The target is a DUF3224 domain-containing protein from Dyadobacter. Its binding site lies mostly on β-strands, where hydrophobic and charged side chains sit close together, and extends into neighbouring loops.

Target sequence, possibly one domain of the protein: MNLTASAVFHITDGYEESFSKIENGQKLTTGKFFIFYEGELSGESVVMELKNYLNDKKATVYGLERFTGEVAGKNGSFVLEHSGSFENGVITSTRKVVAGSGTNELAGIRGEAVFKSGESKEFHLTLNYSFIE

Starting minibinder, 75 residues: MTLEDAIELVEELKEENPEFEDLFDAILDRMRKGDDWDEIQKLFGAVQRAFRKHGPVSSDQYSKFSVVLFFIFLQ

Structure prediction before any mutation:
Amino acid sequence: MNLTASAVFHITDGYEESFSKIENGQKLTTGKFFIFYEGELSGESVVMELKNYLNDKKATVYGLERFTGEVAGKNGSFVLEHSGSFENGVITSTRKVVAGSGTNELAGIRGEAVFKSGESKEFHLTLNYSFIE
Amino acid sequence: MTLEDAIELVEELKEENPEFEDLFDAILDRMRKGDDWDEIQKLFGAVQRAFRKHGPVSSDQYSKFSVVLFFIFLQ
Repeated sequence: MNLTASAVFHITDGYEESFSKIENGQKLTTGKFFIFYEGELSGESVVMELKNYLNDKKATVYGLERFTGEVAGKNGSFVLEHSGSFENGVITSTRKVVAGSGTNELAGIRGEAVFKSGESKEFHLTLNYSFIE
Repeated sequence: MTLEDAIELVEELKEENPEFEDLFDAILDRMRKGDDWDEIQKLFGAVQRAFRKHGPVSSDQYSKFSVVLFFIFLQ
């Protein structure tokens, strides 16, 4: 049975910087972001992302995020693997729970979420999840 | 989100937080010129860290900071 947990999230601090750039404008960046979740996911997370910009309008995105807090009242932590793209000002990201990363009441959690940035003045995430055994 | 949208949000944040007017003006001047995005990121981060010192801001301000910061990162 699949469960859902919805939240609003906020980037509360962070940075992004280039670590390799060539003359044609292609670059690799690293970023570190701190996130606060409100809702059925309630807690905090830290994200490290890598981006490969093919130009100023297109990139691929990779990352790891550790969430610590509550999911629908269950306390613990888990890791999300980010995989996505940036295209013309929009990021689309699939975030998959890393198997075995759940702790405490979240032991055995698995699932995924999709995030898409848009024109909204706030960011939303819905995690589709279940527990193994 | 357009540059004009982001500028409007920063102007709203400035109006709501007059104690940081000088920092916001420095940010806005650069945003309106469309350059120096690394410095904009540093300045905006400094305002955000100052706000953390006093605990959470309102949910509305939190959303404005988050969306603007995201826009700045993508420039």

All structures and binding changes here are computed, and none has been checked by experiment. The binder meets the site mainly through helices 3 and 4. Each variant mutates the parent, meaning the best binder so far, and residues belong to the binder unless marked as the target's.

## Variant 1

Q41 in helix 3 rests on target Y15 and hydrogen-bonds to the backbone of target E16. What does Q41→F do?

Prediction: The modelled interaction gets weaker, and no reliable pose emerges. A phenylalanine side chain cannot make that hydrogen bond, which may explain the loss.

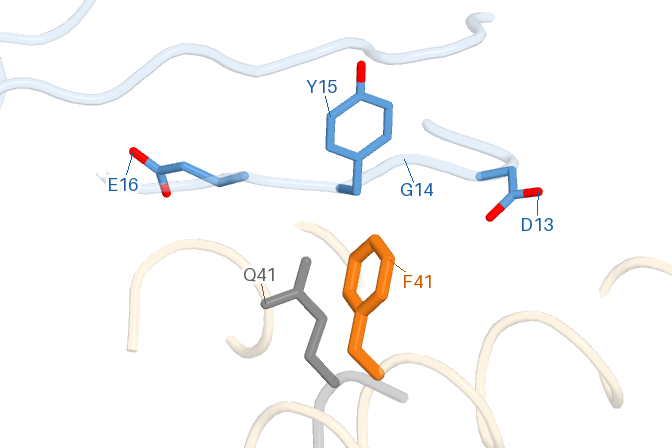
Q41→F beside target Y15 and E16, with the old side chain gray, the new one orange and target residues blue. Each close-up shows one of several predicted models, with close polar atoms joined by dashes; the discussion ignores those that don't recur across predictions.

## Variant 2

In helix 4, F73 covers target G14, Y15 and F33, while L74 meets target F86 and I91. How does F73→K + L74→F fare?

Prediction: It comes out behind, with its placement uncertain. Burying a charge or crowding the neighbouring position could be responsible.

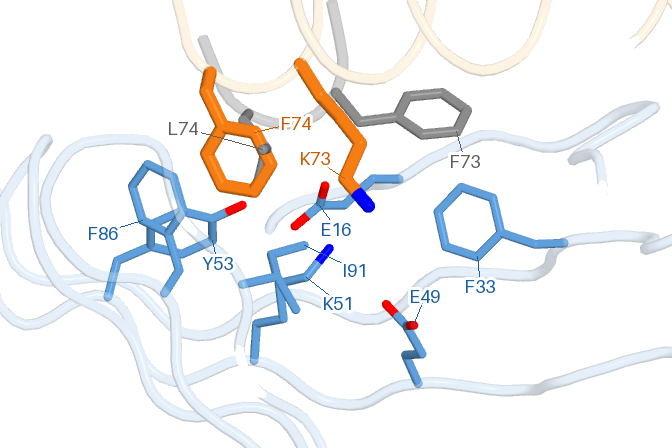
F73→K + L74→F with target F33, F86 and I91.

## Variant 3

G45 in helix 3 has no lasting contact. F70 in helix 4 touches target I11, I91, F115, S117 and F123, and F73 covers target G14, Y15 and F33. What follows from G45→R + F70→L + F73→V?

Prediction: Predicted binding is much stronger, and this becomes the parent. R45 forms a salt bridge with target D13, hydrogen-bonds to the backbone of target G14 and lies against target Y15. L70 keeps target I11 and F123, and V73 keeps target Y15 and F33. The smaller side chains may seat helix 4 better while arginine adds polar contacts, but their contributions cannot be separated here.

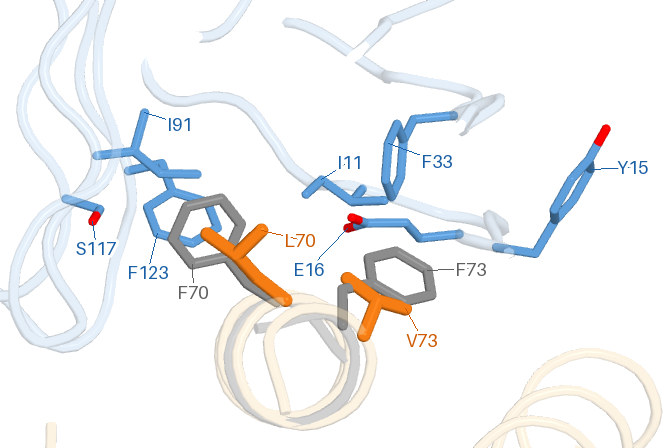
F70→L + F73→V with target I11, Y15, F33 and F123.

## Variant 4

Y62 in helix 4 leans on target H10. What is the effect of Y62→K?

Prediction: The modelled interaction gets stronger, so K62 is carried forward. Lysine still touches target H10 and adds a salt bridge to target E38, suggesting that a flexible, positive side chain suits this spot.

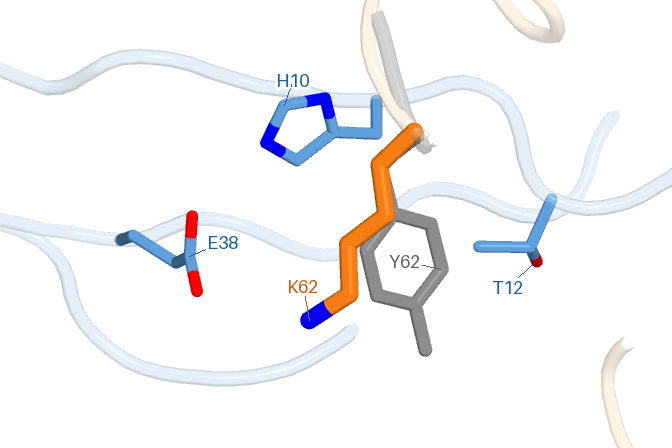
Y62→K with target H10, T12 and E38.

## Variant 5

Along helix 4, K64 grazes target K121, L69 meets target I11 and D13, and L70 meets target I11 and F123. Where does K64→I + L69→I + L70→M rank?

Prediction: It falls behind the parent. M70 reaches target F115, but I69 loses target D13 and K62 loses its salt bridge. The added packing apparently does not offset the other changes.

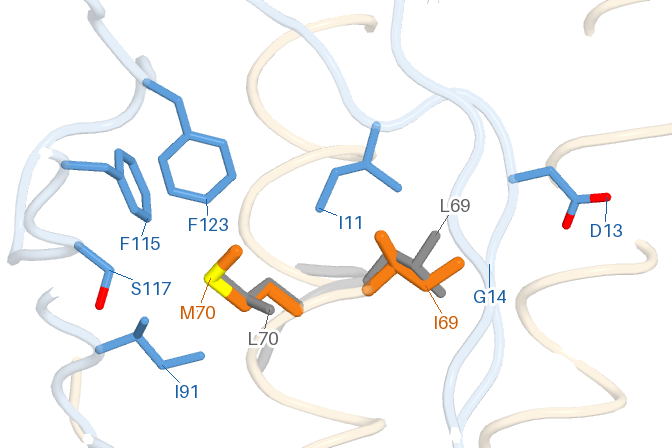
L69→I + L70→M with target I11, D13, F115 and F123.

## Variant 6

R45 engages target D13, G14 and Y15, while L69 and L70 share target I11. What happens with R45→A + L69→N + L70→I?

Prediction: Predicted binding is much weaker, and the binder cannot be placed reliably. Lost hydrophobic packing at 69 or the altered shape at 70 may matter, so the missing arginine cannot be singled out.

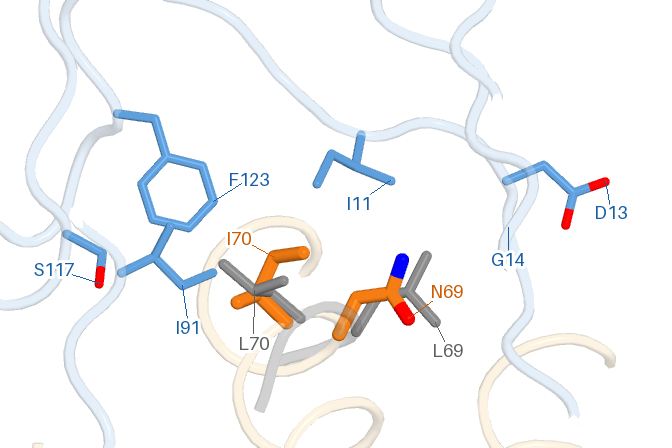
L69→N + L70→I with target I11, D13 and F123.

## Variant 7

F51 in helix 3 makes no regular contact, and V67 in helix 4 touches target K121 and F123. How does F51→V + V67→Y compare?

Prediction: It comes out ahead and becomes the parent. V51 stays out of the interface, while Y67 meets the same two residues, plausibly covering them more fully, though its effect is not isolated. L69 loses target I11, and K62 loses its salt bridge, which therefore seems dispensable.

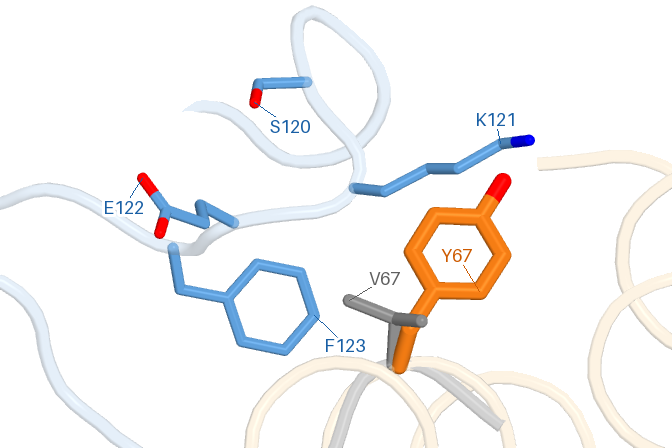
V67→Y with target K121 and F123.

## Variant 8

S66 in helix 4 sits against target H10, I11 and F123, hydrogen-bonding to the backbone of that isoleucine. L69 touches target D13. What does S66→W + L69→V do?

Prediction: The modelled interaction gets much weaker, with no dependable pose. Tryptophan removes the bonding hydroxyl and is probably too large for this close approach, although V69 may contribute.

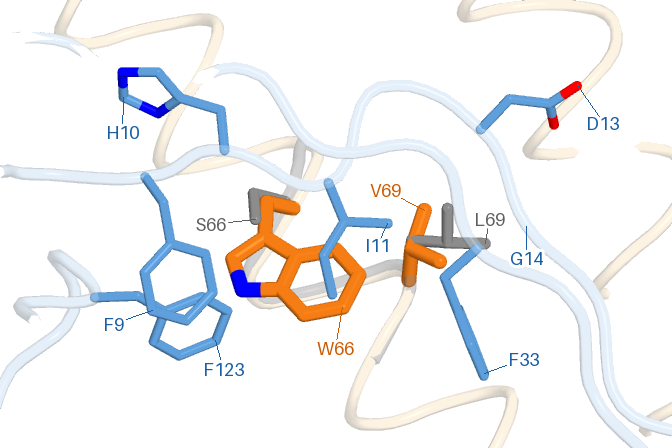
S66→W + L69→V laid onto the parent's pose, with target H10, I11, D13 and F123.

## Variant 9

S63 in helix 4 skims target H10, K121 and E122, L69 touches target D13, and terminal Q75 brushes target K27. How does S63→E + L69→Q + Q75→E fare?

Prediction: It comes out far behind. Q69 hydrogen-bonds to the backbone of target G14 and E75 makes no steady contact. E63 lands close to target E122, making repulsion between the two acids a likely contributor.

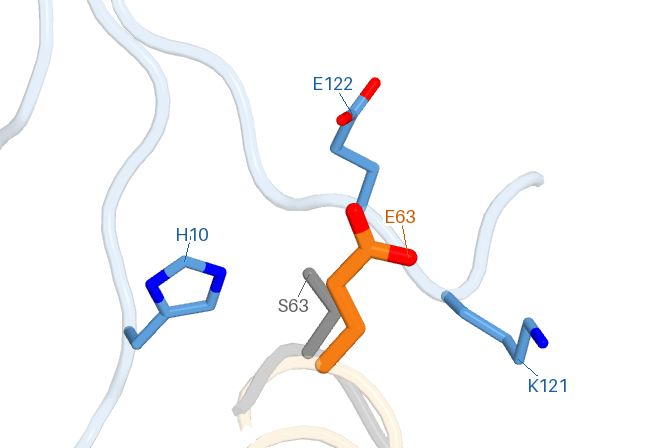
S63→E with target H10, K121 and E122.

## Variant 10

Y67 lies against target K121 and F123, and Q75 only brushes target K27. What follows from Y67→T + Q75→D?

Prediction: Predicted binding is much weaker. T67 trades the ring's packing for a hydrogen bond to the backbone of target K121, and D75 has no lasting partner. The lost packing is a plausible cause, and the return of the K62 salt bridge does not compensate.

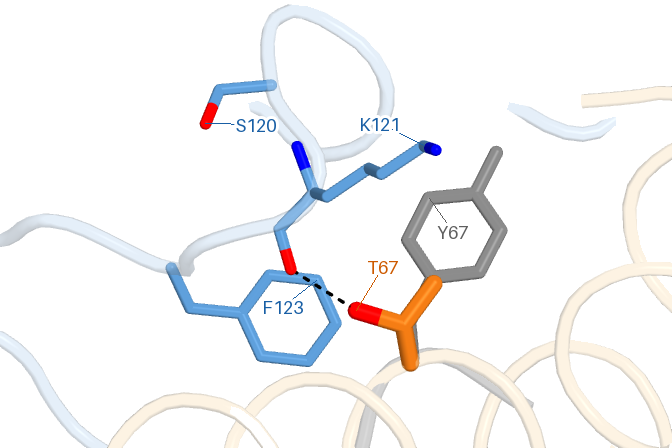
Y67→T with target S120, K121 and F123.

## Variant 11

L9 in helix 1 contacts target K121, while Q75 grazes target K27. What is the effect of L9→V + Q75→M?

Prediction: The modelled interaction gets weaker. V9 still reaches target K121 and M75 has no regular partner, so the contacts offer little explanation.

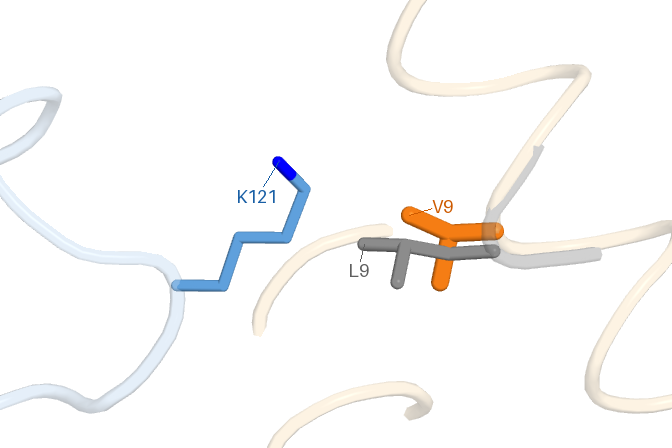
L9→V with target K121.

## Variant 12

R45 pairs with target D13, and S66 hydrogen-bonds to the backbone of target I11. Where does R45→S + S66→W rank?

Prediction: It falls far behind, without a trustworthy pose. Both variants containing W66 behave this way, which points to crowding there, although neither tests it alone.

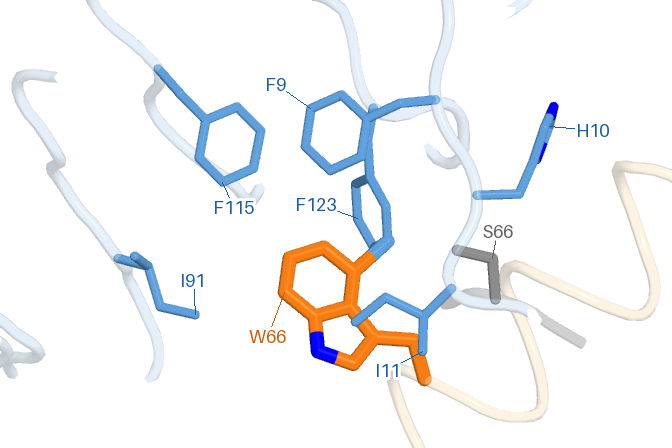
S66→W with target H10, I11 and F123.

## Variant 13

S63 skims target H10, K121 and E122. L70 sits among target I11, I91 and F123, and V73 meets target Y15 and F33. What happens with S63→A + L70→K + V73→I?

Prediction: Predicted binding is much weaker. A63 and I73 largely keep the old contacts. K70 forms a salt bridge with target E49 but brings its charge among hydrophobic residues and near target K51, probably costing more than the bridge returns.

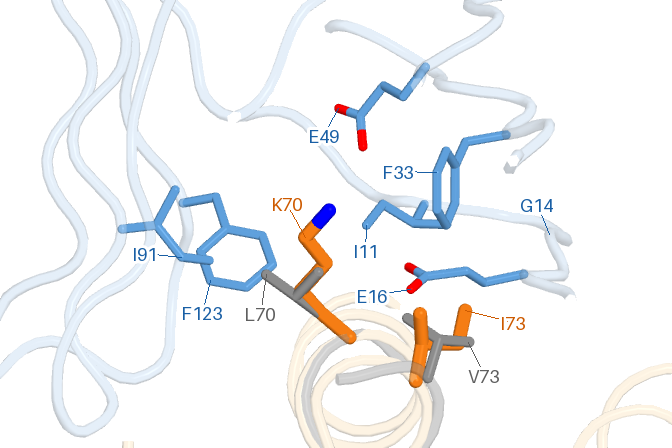
L70→K + V73→I with target I11, F33, E49, I91 and F123.

## Variant 14

R45 pairs with target D13, S63 grazes target E122, and V73 meets target Y15 and F33. How does R45→Y + S63→N + V73→K compare?

Prediction: The modelled interaction gets much weaker. Y45 packs without a salt bridge, N63 hydrogen-bonds to target E122, and Q41 loses its contacts. K73 pairs with target E49 but also approaches target K51, so repulsion may again undercut a new bridge.

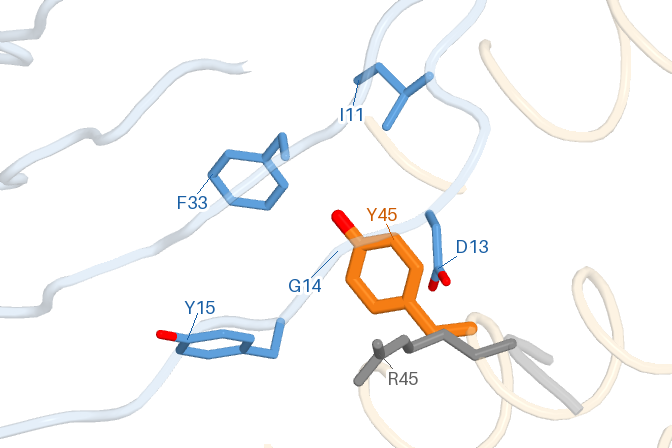
R45→Y with target D13, G14, Y15 and F33.

## Variant 15

Terminal M1 brushes target G89, S117 and G118, Q41 engages target Y15 and E16, and L74 meets target F86 and I91. What does M1→Q + Q41→F + L74→Y do?

Prediction: It comes out far behind. Q1 remains peripheral, Y74 adds target K51 and V61, and V73 loses target Y15. F41, already unfavorable alone in the starting design, gives up its hydrogen bond. The bulk of Y74 may add to the cost.

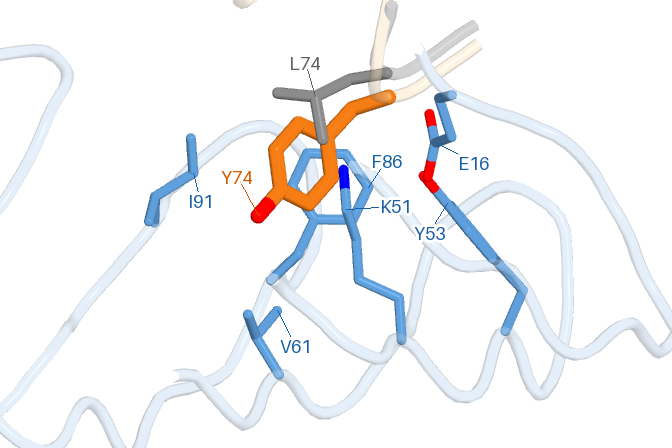
L74→Y with target K51, V61, F86 and I91.

## Variant 16

R45 and L69 both contact target D13, the arginine through a salt bridge. What follows from R45→F + L69→M?

Prediction: Predicted binding is much weaker. F45 lies against target D13 and G14, and M69 shifts to target I11. Although R49 takes over the salt bridge, Q48 and R52 each lose a hydrogen bond to the target backbone, suggesting that helix 3 sits less well.

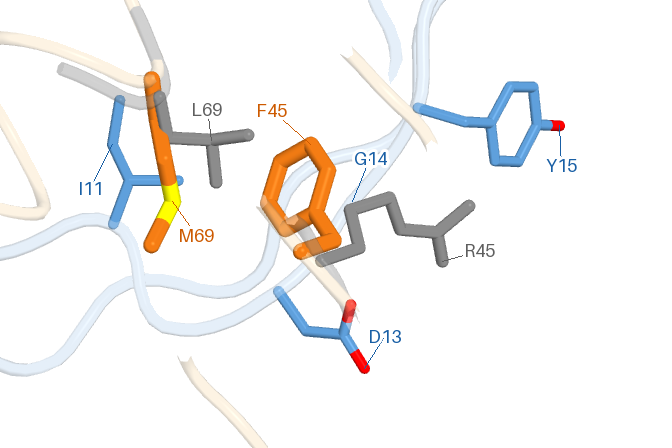
R45→F + L69→M with target I11, D13 and G14.

## Variant 17

M1 lightly touches the target's loops, and L9 rests on target K121. How does M1→Q + L9→Y fare?

Prediction: It comes out about level, and the parent stays. Q1 has no steady contact, Y9 keeps target K121, and D60 gains a salt bridge to that lysine. Extra contacts on this loop appear to bring little net benefit here.

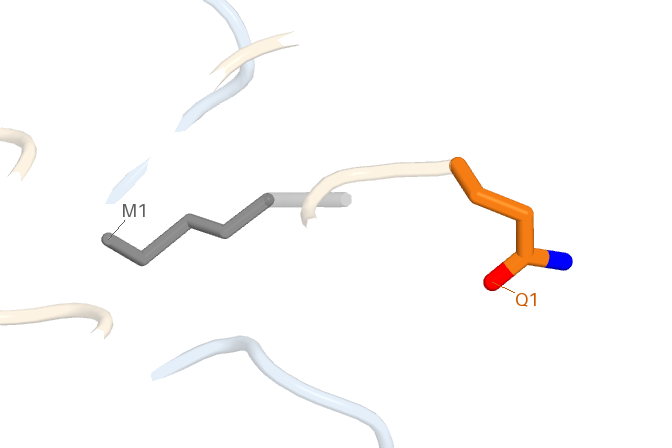
M1→Q with the parent laid onto the new pose and no target residue close enough to draw.

## Variant 18

R45 forms a salt bridge with target D13 and contacts target G14 and Y15. What is the effect of R45→V?

Prediction: Predicted binding is about unchanged, and the parent is kept. V45 only grazes target D13 and G14, but R49 and R52 now both pair with that aspartate and may compensate. Arginine at 45 thus appears replaceable despite its many contacts.

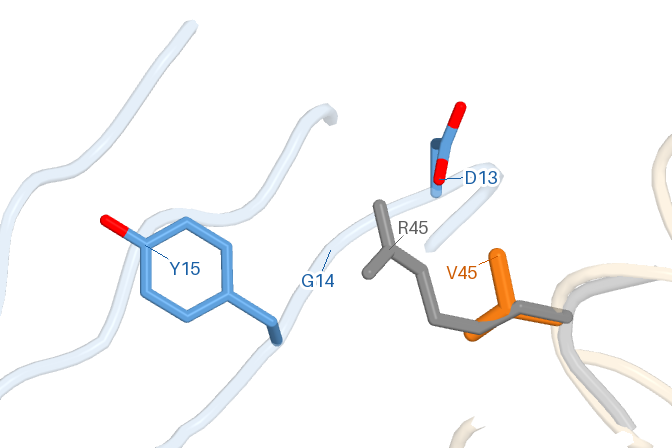
R45→V with target D13, G14 and Y15.

## Variant 19

M1 brushes target G89, S117 and G118, while R45 engages target D13, G14 and Y15. What happens with M1→Y + R45→H?

Prediction: The modelled interaction gets much weaker. Y1 hydrogen-bonds to the backbone of target G118, and H45 hydrogen-bonds to target D13 with no replacement salt bridge. Since valine is tolerated, a ring may fit poorly at 45, though Y1 could share responsibility.

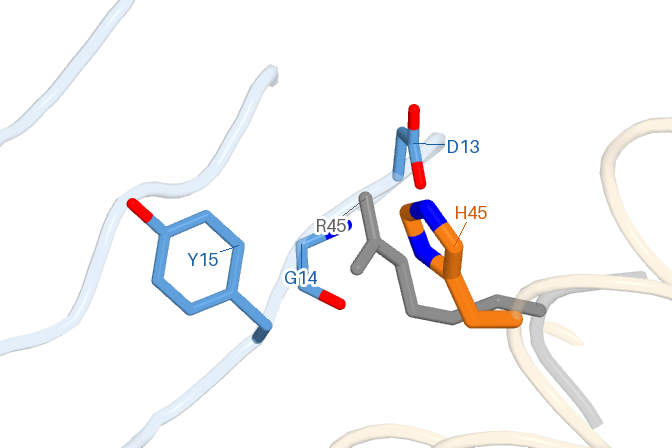
R45→H with target D13, G14 and Y15.

## What the predictions favor

The best design is variant 7, which comes out far ahead of the start in the prediction and has a confidently modelled interface. It carries G45→R + F51→V + Y62→K + V67→Y + F70→L + F73→V.

Its sequence: MTLEDAIELVEELKEENPEFEDLFDAILDRMRKGDDWDEIQKLFRAVQRAVRKHGPVSSDQKSKFSYVLLFIVLQ

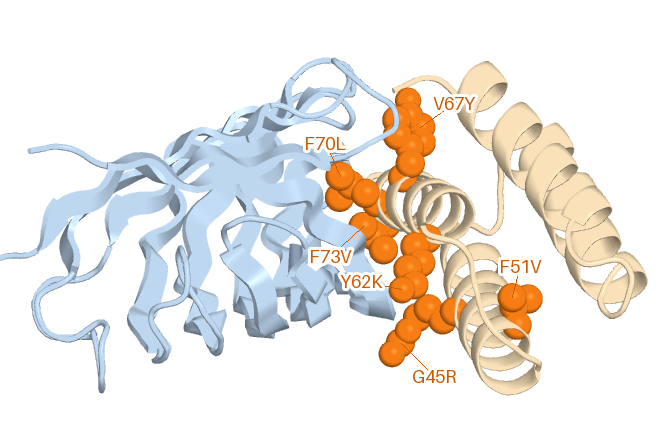
The final complex, with the target pale blue, the binder pale orange and side chains that differ from the start as orange spheres.

On helix 3, the predictions favor polar side chains that hydrogen-bond to the target's strand backbone: Q41 to target E16, Q48 to target I11 and T12, and R52 to target T12. They also favor an arginine near target D13, though it need not sit at 45.

On helix 4, they favor a small hydrogen-bonding residue at 66, lysine at 62 beside target H10, and tyrosine at 67 against target K121 and F123. Modest aliphatic side chains suit the hydrophobic surface, with L70 on target I11, I91 and F123, V73 on target Y15 and F33, and L74 on target F86 and I91.

The predictions disfavor phenylalanine at 41. On the less direct evidence of combined mutations, they also disfavor rings at 45 or 74, tryptophan at 66, threonine at 67, replacing L69, an acid at 63 beside target E122, and lysine at 70 or 73 near target K51.